# Fitting a helical minibinder to an F420-dependent oxidoreductase

This site on a TIGR03618 family F420-dependent PPOX class oxidoreductase mixes nonpolar side chains with charges of both signs and exposed backbone. A binder has to cover the greasy parts while compensating the polar groups it takes away from water.

Target sequence: MTEVLQQGRPADRLADDSVAWLTTVSADGQPQSSPVWFFWDGASLWLRSQSQAGKVRNIEGNSRVAIHLADDGRGGDIVTIEGQASFEDAPAELFDAYVAKYDEAIRTALGTTAEQLAADYPRTIRITPNRTRAW

Starting binder, 75 residues: MTREEIKALAYKFFDEAIANGGELSEEFKRLLKEDDRFGKIAARLIIEKRAETKNEDENDFYDHLLIYVAQLRLA

Co-folded model of the target and the binder:
Amino acid sequence: MTEVLQQGRPADRLADDSVAWLTTVSADGQPQSSPVWFFWDGASLWLRSQSQAGKVRNIEGNSRVAIHLADDGRGGDIVTIEGQASFEDAPAELFDAYVAKYDEAIRTALGTTAEQLAADYPRTIRITPNRTRAW
Amino acid sequence: MTREEIKALAYKFFDEAIANGGELSEEFKRLLKEDDRFGKIAARLIIEKRAETKNEDENDFYDHLLIYVAQLRLA
């Protein structure tokens, strides 16, 4: 049930929010959450990671993941996503869109280039939603 | 400061935060926000430390720190 992600405020949040929280599960069954950058293409979230990240190893052992966006500080304005993660090469258009979303952060806050960031974070992760809740 | 002095100071802040459960000092946050050269050099150092470090908790710290630095400096 992912139709809520296609329009309205949840879709706007996926397009505009800079950071989401990704939950992955370790080999021992421990849920672990970390902040991530992401691009929403209308069907999937696309992330980049370093090759040896804990989230990469967790996904390799268990592809079931959760994503949530920041709430409004009172438990409202909720978007939560359950889904499956896979390692896929993104089409060039998706990489360009990811870079465009974070261009100011990459150039001015981090002082680097899209090319250098892609080299530093070479693992592309696709998250395909299968259940969503929004409030 | 010289590049080497910034590097030494950034590493000191990284070590202090790791020792303090990931909590960043107010001075570190201030420099990241107010000193553009420090902030950009620190961001590069975070990426490099993350790539070099094999300790999983430290890897997670540097991974989280980079996103925080980007957010703080854009705010």

The binder meets the target through its third and fourth helices. Each trial is compared with the baseline, the best design so far. All structures and outcomes here are computed predictions, and none has been confirmed by experiment.

## Trial 1: isoleucine 47 to methionine, alanine 70 to glycine

Binder Ile47, in helix 3, rests against target Asp120, and Ala70, in helix 4, against target Leu110. Introducing these swaps is predicted to lower binding. Met47 shifts to target Thr112, Gly70 makes only glancing contact, and binder Arg44 loses its salt bridge to target Asp120. New hydrogen bonds elsewhere apparently do not compensate, and either swap could be responsible.

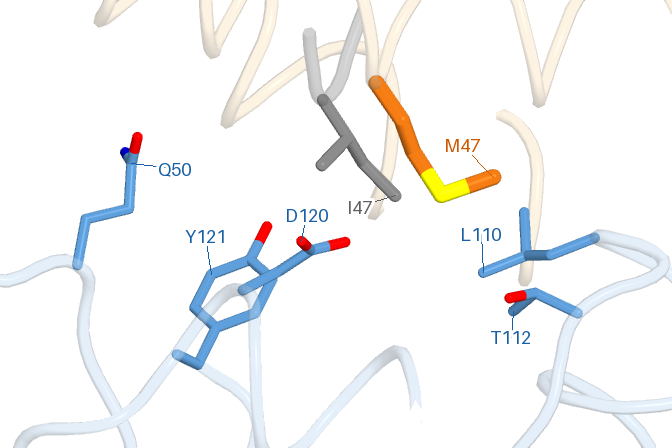
Isoleucine 47 (gray) to methionine (orange), with target Thr112 and Asp120 in blue. These views use one predicted model apiece and draw its polar contacts as dashes; some don't hold up in repeat predictions, and the text doesn't count them.

## Trial 2: arginine 50 to tryptophan, arginine 73 to tyrosine

Binder Arg50, in helix 3, hydrogen-bonds to target Gln50, while Arg73, in helix 4, bonds to the backbone of target Thr108 and Ala109. Following the swaps, predicted binding is greatly reduced. The binder can no longer be placed reliably, so there are no contacts to interpret.

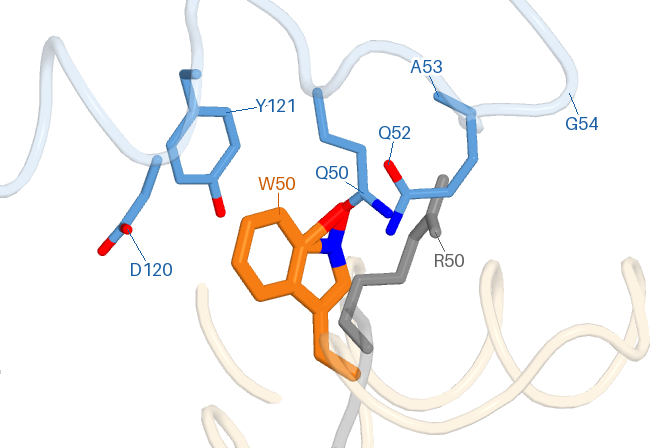
Arginine 50 to tryptophan, near target Gln50 and Ala53.

## Trial 3: histidine 64 to tyrosine

Binder His64, in helix 4, lies against target strand residues Ser34 and Pro35. The computed verdict is an equivalent binder, and histidine stays. Tyr64 keeps the Pro35 contact, suggesting that either ring can cover this spot.

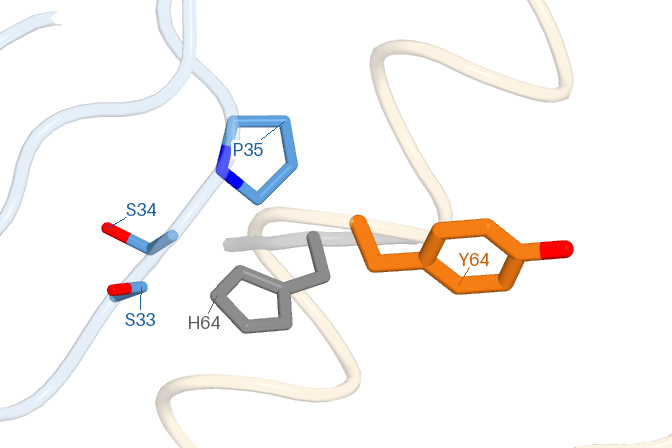
Histidine 64 to tyrosine, beside target Ser34 and Pro35.

## Trial 4: isoleucine 67 to methionine, alanine 70 to serine

In helix 4, binder Ile67 covers target Pro35, Val36 and Trp37, and Ala70 meets target Leu110. The modelled interface binds about as well, so neither swap is kept. Met67 also reaches target Val19, while Ser70 only grazes the surface. This nonpolar patch seems to accept a flexible chain in place of a branched one.

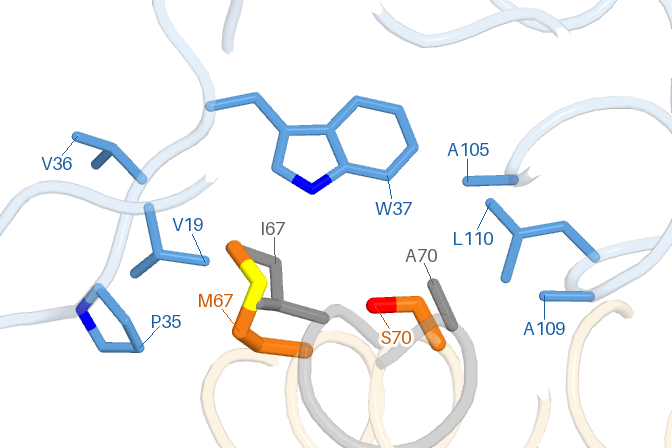
Isoleucine 67 to methionine and alanine 70 to serine, with target Val19, Trp37 and Leu110.

## Trial 5: aspartate 63 to leucine

Binder Asp63, in helix 4, forms a salt bridge with target Lys55. According to the prediction, the variant binds worse than the baseline. Leu63 hardly reaches the target, and binder Leu66 loses contact with target Tyr121. Leucine may fit poorly here, giving nothing in return for the charge pair.

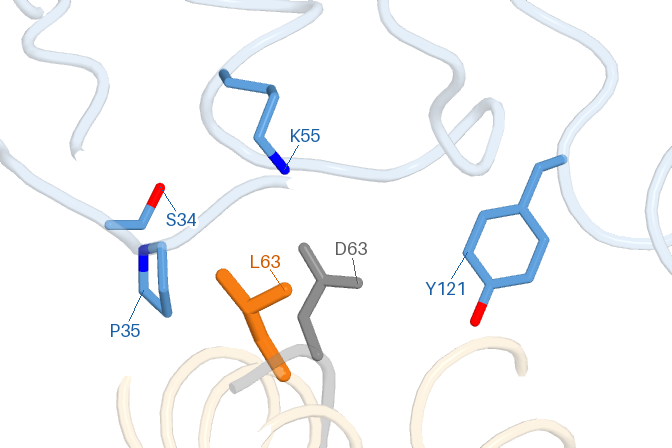
Aspartate 63 to leucine, near target Lys55 and Tyr121.

## Trial 6: arginine 73 to methionine

Binder Arg73 hydrogen-bonds to the backbone of target Thr108 and Ala109, near the end of a helix. Introducing methionine is expected to lower binding sharply. No dependable arrangement of the complex emerges. Carbonyls at a helix end often lack partners, and methionine, though long, cannot donate the hydrogen bonds that probably anchor arginine there.

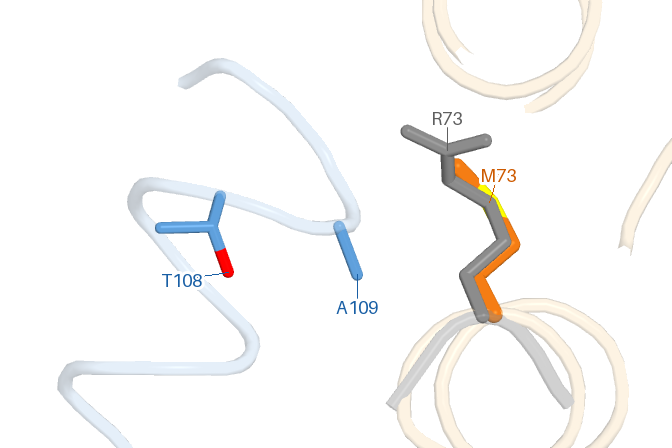
Arginine 73 to methionine, with target Thr108 and Ala109.

## Trial 7: arginine 44 to leucine, arginine 73 to tryptophan

Binder Arg44, in helix 3, pairs with target Asp120, and Arg73 holds the target's helix end. After these swaps, modelled binding is severely impaired. The binder's position is again uncertain. Losing Arg73 could suffice to explain this, so the cost at position 44 is unknown.

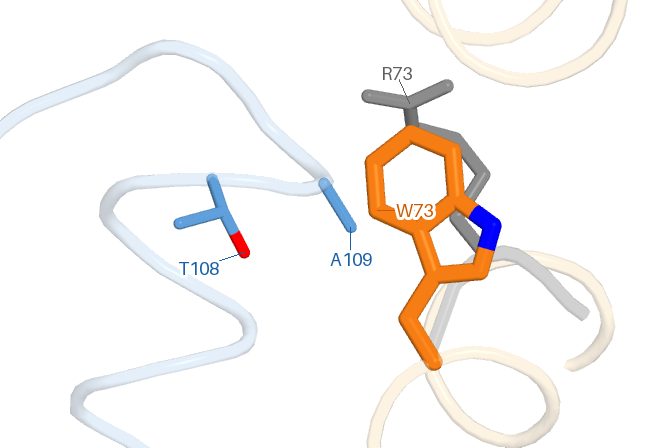
Arginine 73 to tryptophan, with target Thr108 and Ala109.

## Trial 8: alanine 43 to glycine

Binder Ala43, in helix 3, sets its methyl group against target Leu110. Introducing glycine is predicted to weaken binding. Gly43 scarcely touches the leucine, and both the lost packing and glycine's low helix propensity may contribute.

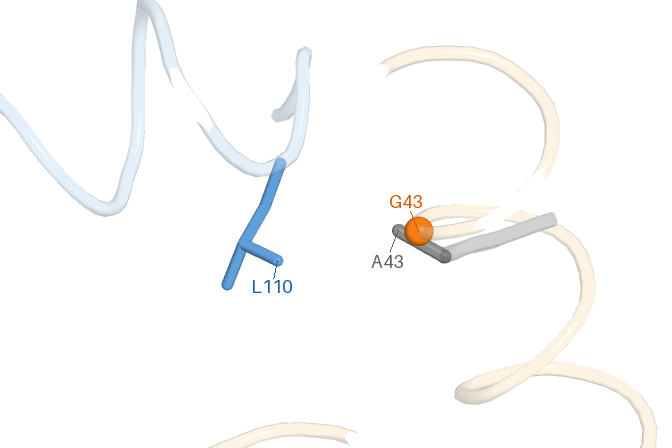
Alanine 43 to glycine, beside target Leu110.

## Trial 9: arginine 50 to lysine, isoleucine 67 to phenylalanine

Binder Arg50 contacts target Gln50 and Ala53, while Ile67 covers the patch around target Trp37. Following the swaps, computed binding is reduced. Lys50 still touches target Gln50 but without the hydrogen bond, and Phe67 adds target Val19. The missing bond or the ring's bulk could be the cause.

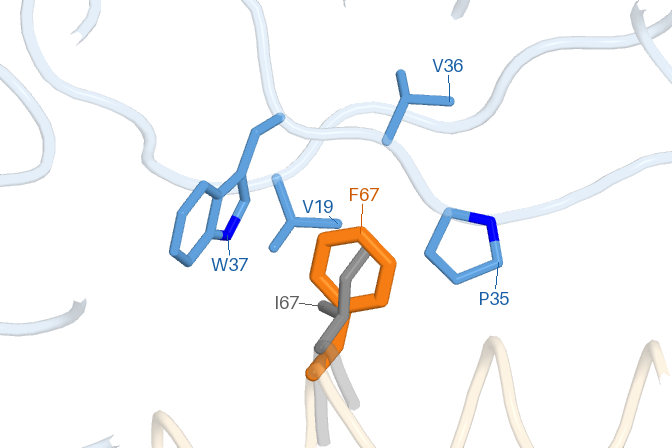
Isoleucine 67 to phenylalanine, with target Val19, Pro35, Val36 and Trp37.

## Trial 10: glutamate 56 to asparagine, asparagine 59 to threonine

In helix 4, binder Glu56 forms a salt bridge with target Arg57, and Asn59 brushes target Gln52. The predicted verdict is a comparable binder, leaving the baseline unchanged. Asn56 hydrogen-bonds to the same arginine, while Thr59 has no lasting contact. The salt bridge appears dispensable.

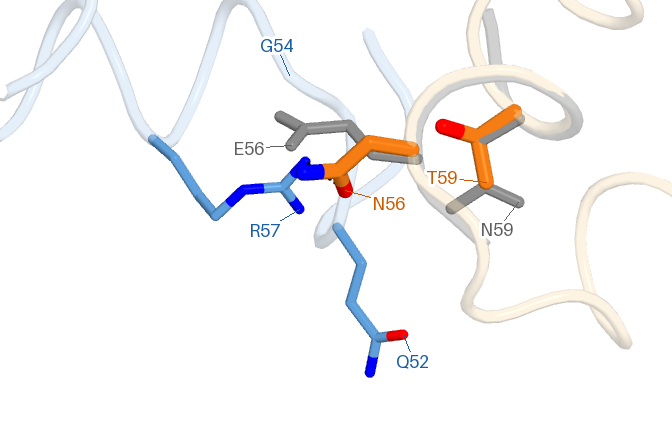
Glutamate 56 to asparagine and asparagine 59 to threonine, near target Gln52 and Arg57.

## Trial 11: isoleucine 47 to proline, leucine 66 to tyrosine

Binder Ile47 touches target Asp120, and Leu66, in helix 4, lies against target Leu110 and Tyr121. The modelled interface binds better, and both swaps enter the baseline.

Pro47 and Tyr66 keep the same partners. Binder Arg50 gains a hydrogen bond to the backbone of target Asp120, and Asn59 gains one to target Gln50, although binder Arg44 loses its salt bridge. Proline usually disturbs helices, but here it might reseat helix 3, or tyrosine might fill the space more completely. Neither swap is tested alone, so the credit belongs to the pair.

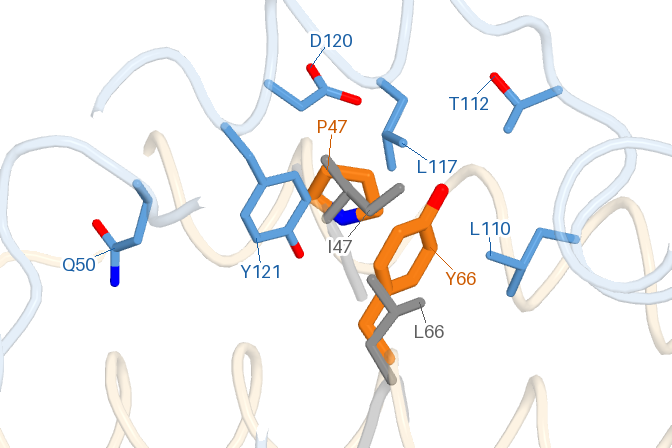
Leucine 66 to tyrosine and isoleucine 47 to proline, with target Leu110, Asp120 and Tyr121.

## Trial 12: glutamate 56 to tryptophan

Binder Glu56 lies along target Arg57 and pairs with its charge. Following the swap, the complex shows impaired binding in the prediction. Trp56 spreads over target Ala53, Gly54 and Arg57. Since asparagine is tolerated, a bulky ring in this polar spot is a likelier problem than the lost charge.

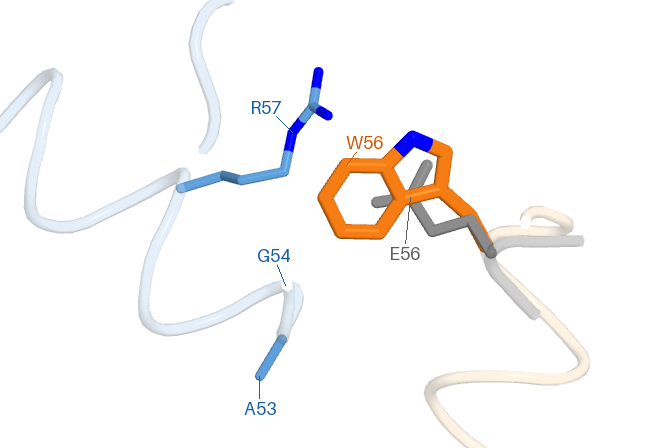
Glutamate 56 to tryptophan, with target Ala53, Gly54 and Arg57.

## Trial 13: alanine 43 to valine, arginine 73 to alanine

Binder Ala43 meets target Leu110, and Arg73 bonds to the target backbone at Thr108 and Ala109. Introducing both swaps is expected to lower binding greatly. Val43 and Ala73 still touch target Leu110 and Ala109 respectively, but the backbone bonds vanish and binder Lys40 leaves target Thr108 and Gly111. This fits an anchoring role for Arg73, though valine may add to the damage.

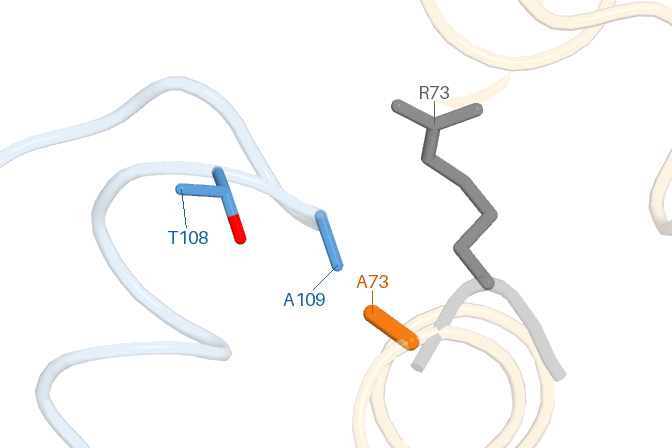
Arginine 73 to alanine, with target Thr108 and Ala109.

## Trial 14: isoleucine 67 to leucine

In this baseline, binder Ile67 rests on target Val36 and Trp37. Following the swap, predicted binding is essentially unaltered, and isoleucine stays. Leu67 also reaches target Pro35, but the two isomers probably bury the patch similarly.

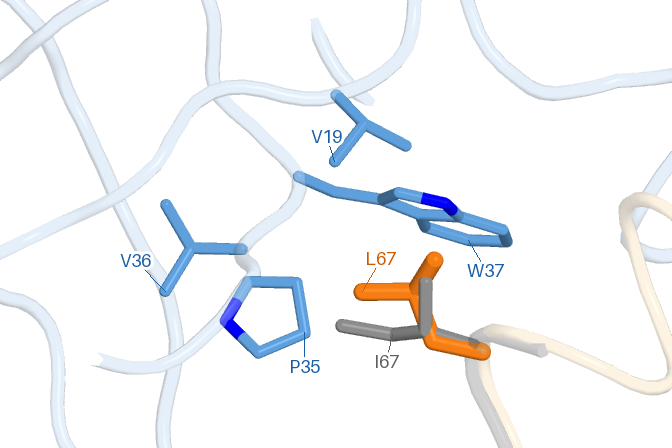
Isoleucine 67 to leucine, with target Pro35, Val36 and Trp37.

## Trial 15: arginine 50 to glutamate

Binder Arg50 hydrogen-bonds to target Gln50 and the backbone of target Asp120. The computed verdict is an improved binder, and Glu50 joins the baseline.

The glutamate stays against target Gln50 and hydrogen-bonds to target Tyr121, whose hydroxyl suits a carboxylate. The binder's backbone at Pro47 and Ala51 now bonds to target Gln50, while binder Asn59 lets go of it. A shorter, acidic side chain may let helix 3 settle more snugly against this loop.

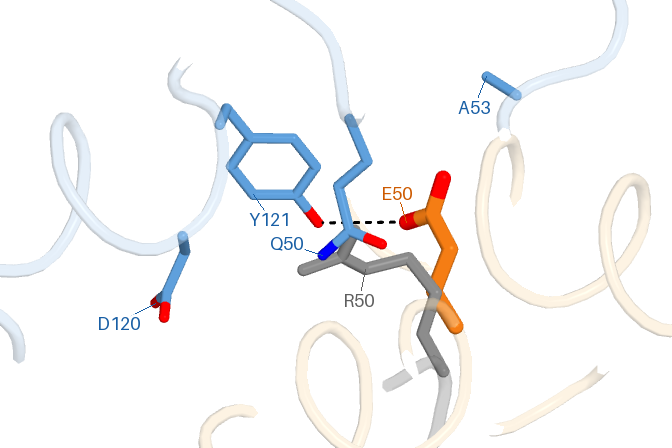
Arginine 50 to glutamate, with target Gln50, Asp120 and Tyr121.

## Trial 16: aspartate 63 to valine

Binder Asp63 still pairs with target Lys55. With valine, the modelled interface binds no differently, and aspartate stays. Val63 makes little contact, but binder His64 gains target Trp21 and Ile67 regains target Pro35. The salt bridge is evidently not essential here, and the contrast with leucine may reflect shape or the changed baseline.

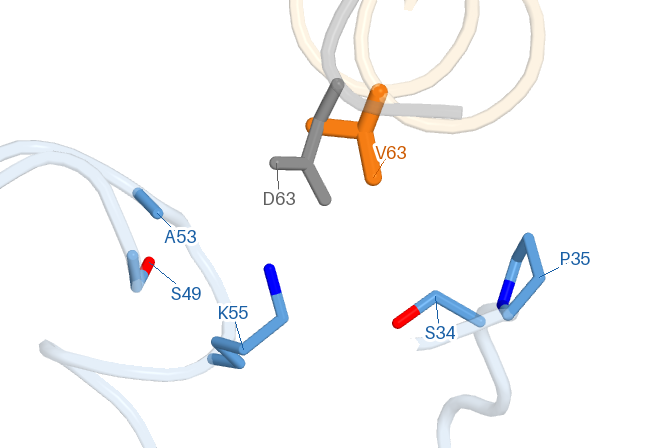
Aspartate 63 to valine, near target Ser34, Pro35 and Lys55.

## Trial 17: glutamate 50 to lysine

Binder Glu50 touches target Gln50 and bonds to target Tyr121. According to the prediction, the lysine variant binds worse than the baseline. Lys50 contacts target Gln50 and Ala53, but the tyrosine bond disappears, as does the backbone bond from binder Ala51. That network probably underlies glutamate's advantage.

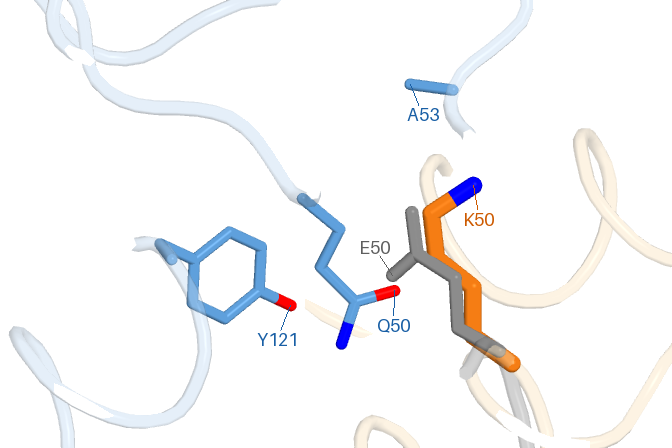
Glutamate 50 to lysine, with target Gln50, Ala53 and Tyr121.

## Trial 18: histidine 64 to tyrosine

Binder His64 remains against target Ser34 and Pro35. Following the swap, the complex shows about the same predicted binding, so it is not kept. Tyr64 adds contact with target Trp21 and a hydrogen bond to the backbone of target Ser33. The contacts do not explain the lack of gain.

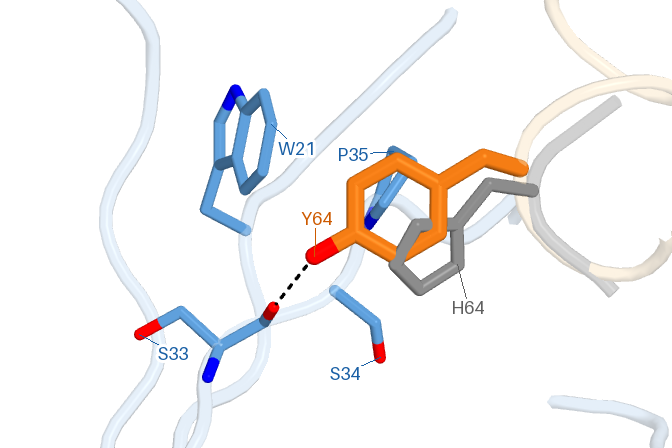
Histidine 64 to tyrosine, with target Trp21, Ser33, Ser34 and Pro35.

## Trial 19: glutamate 56 to lysine, isoleucine 67 to leucine

Binder Glu56 pairs with target Arg57, and Ile67 covers target Val36 and Trp37. Introducing these swaps is predicted to leave binding intact, and the baseline stands. Lys56 finds no stable partner, Leu67 adds target Pro35, and binder Glu50 loses its bond to target Tyr121. Lysine may simply turn toward solvent, and the tyrosine bond alone seems not to account for Glu50's benefit.

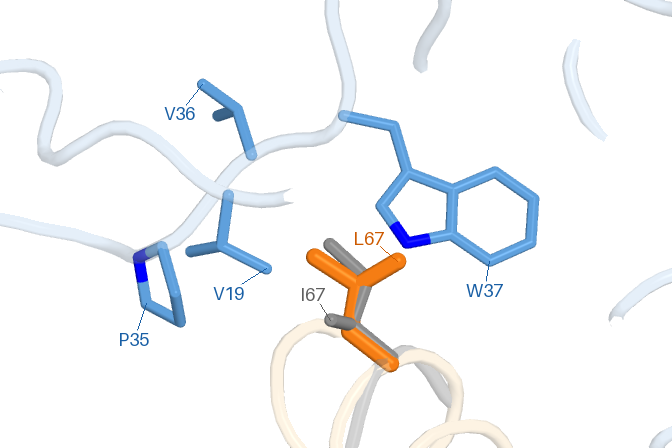
Isoleucine 67 to leucine, with target Val19, Pro35, Val36 and Trp37.

## What this target wants from a binder

The best design comes from trial 15 and carries isoleucine 47 to proline, arginine 50 to glutamate and leucine 66 to tyrosine. It is predicted to bind far better than the start, with a confidently modelled interface.

Final sequence: MTREEIKALAYKFFDEAIANGGELSEEFKRLLKEDDRFGKIAARLIPEKEAETKNEDENDFYDHLYIYVAQLRLA

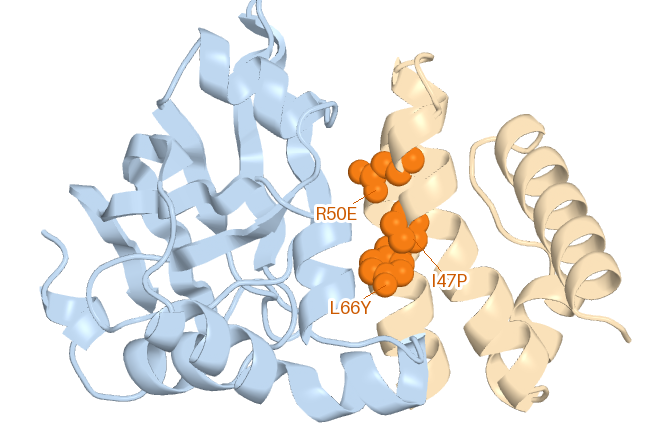
The final complex, with the target pale blue, the binder pale orange and the changed side chains as orange spheres.

Above all, the predictions favor arginine at binder position 73, donating to the target backbone around Ala109. Every variant lacking it fares far worse. They also favor covering target Leu110 with binder Ala43, Tyr66 and Ala70, with Tyr66 supported only together with Pro47. At binder position 50, glutamate beats arginine and lysine beside target Gln50 and Tyr121.

Binder position 67 suits a medium-sized nonpolar side chain over target Val36 and Trp37, and position 64 accepts histidine or tyrosine. The salt bridges from binder positions 56 and 63 appear negotiable, depending on the replacement and its context. The predictions argue against glycine at 43, tryptophan at 56 and leucine at 63, while glycine at 70 and phenylalanine at 67 are suspect only from paired swaps.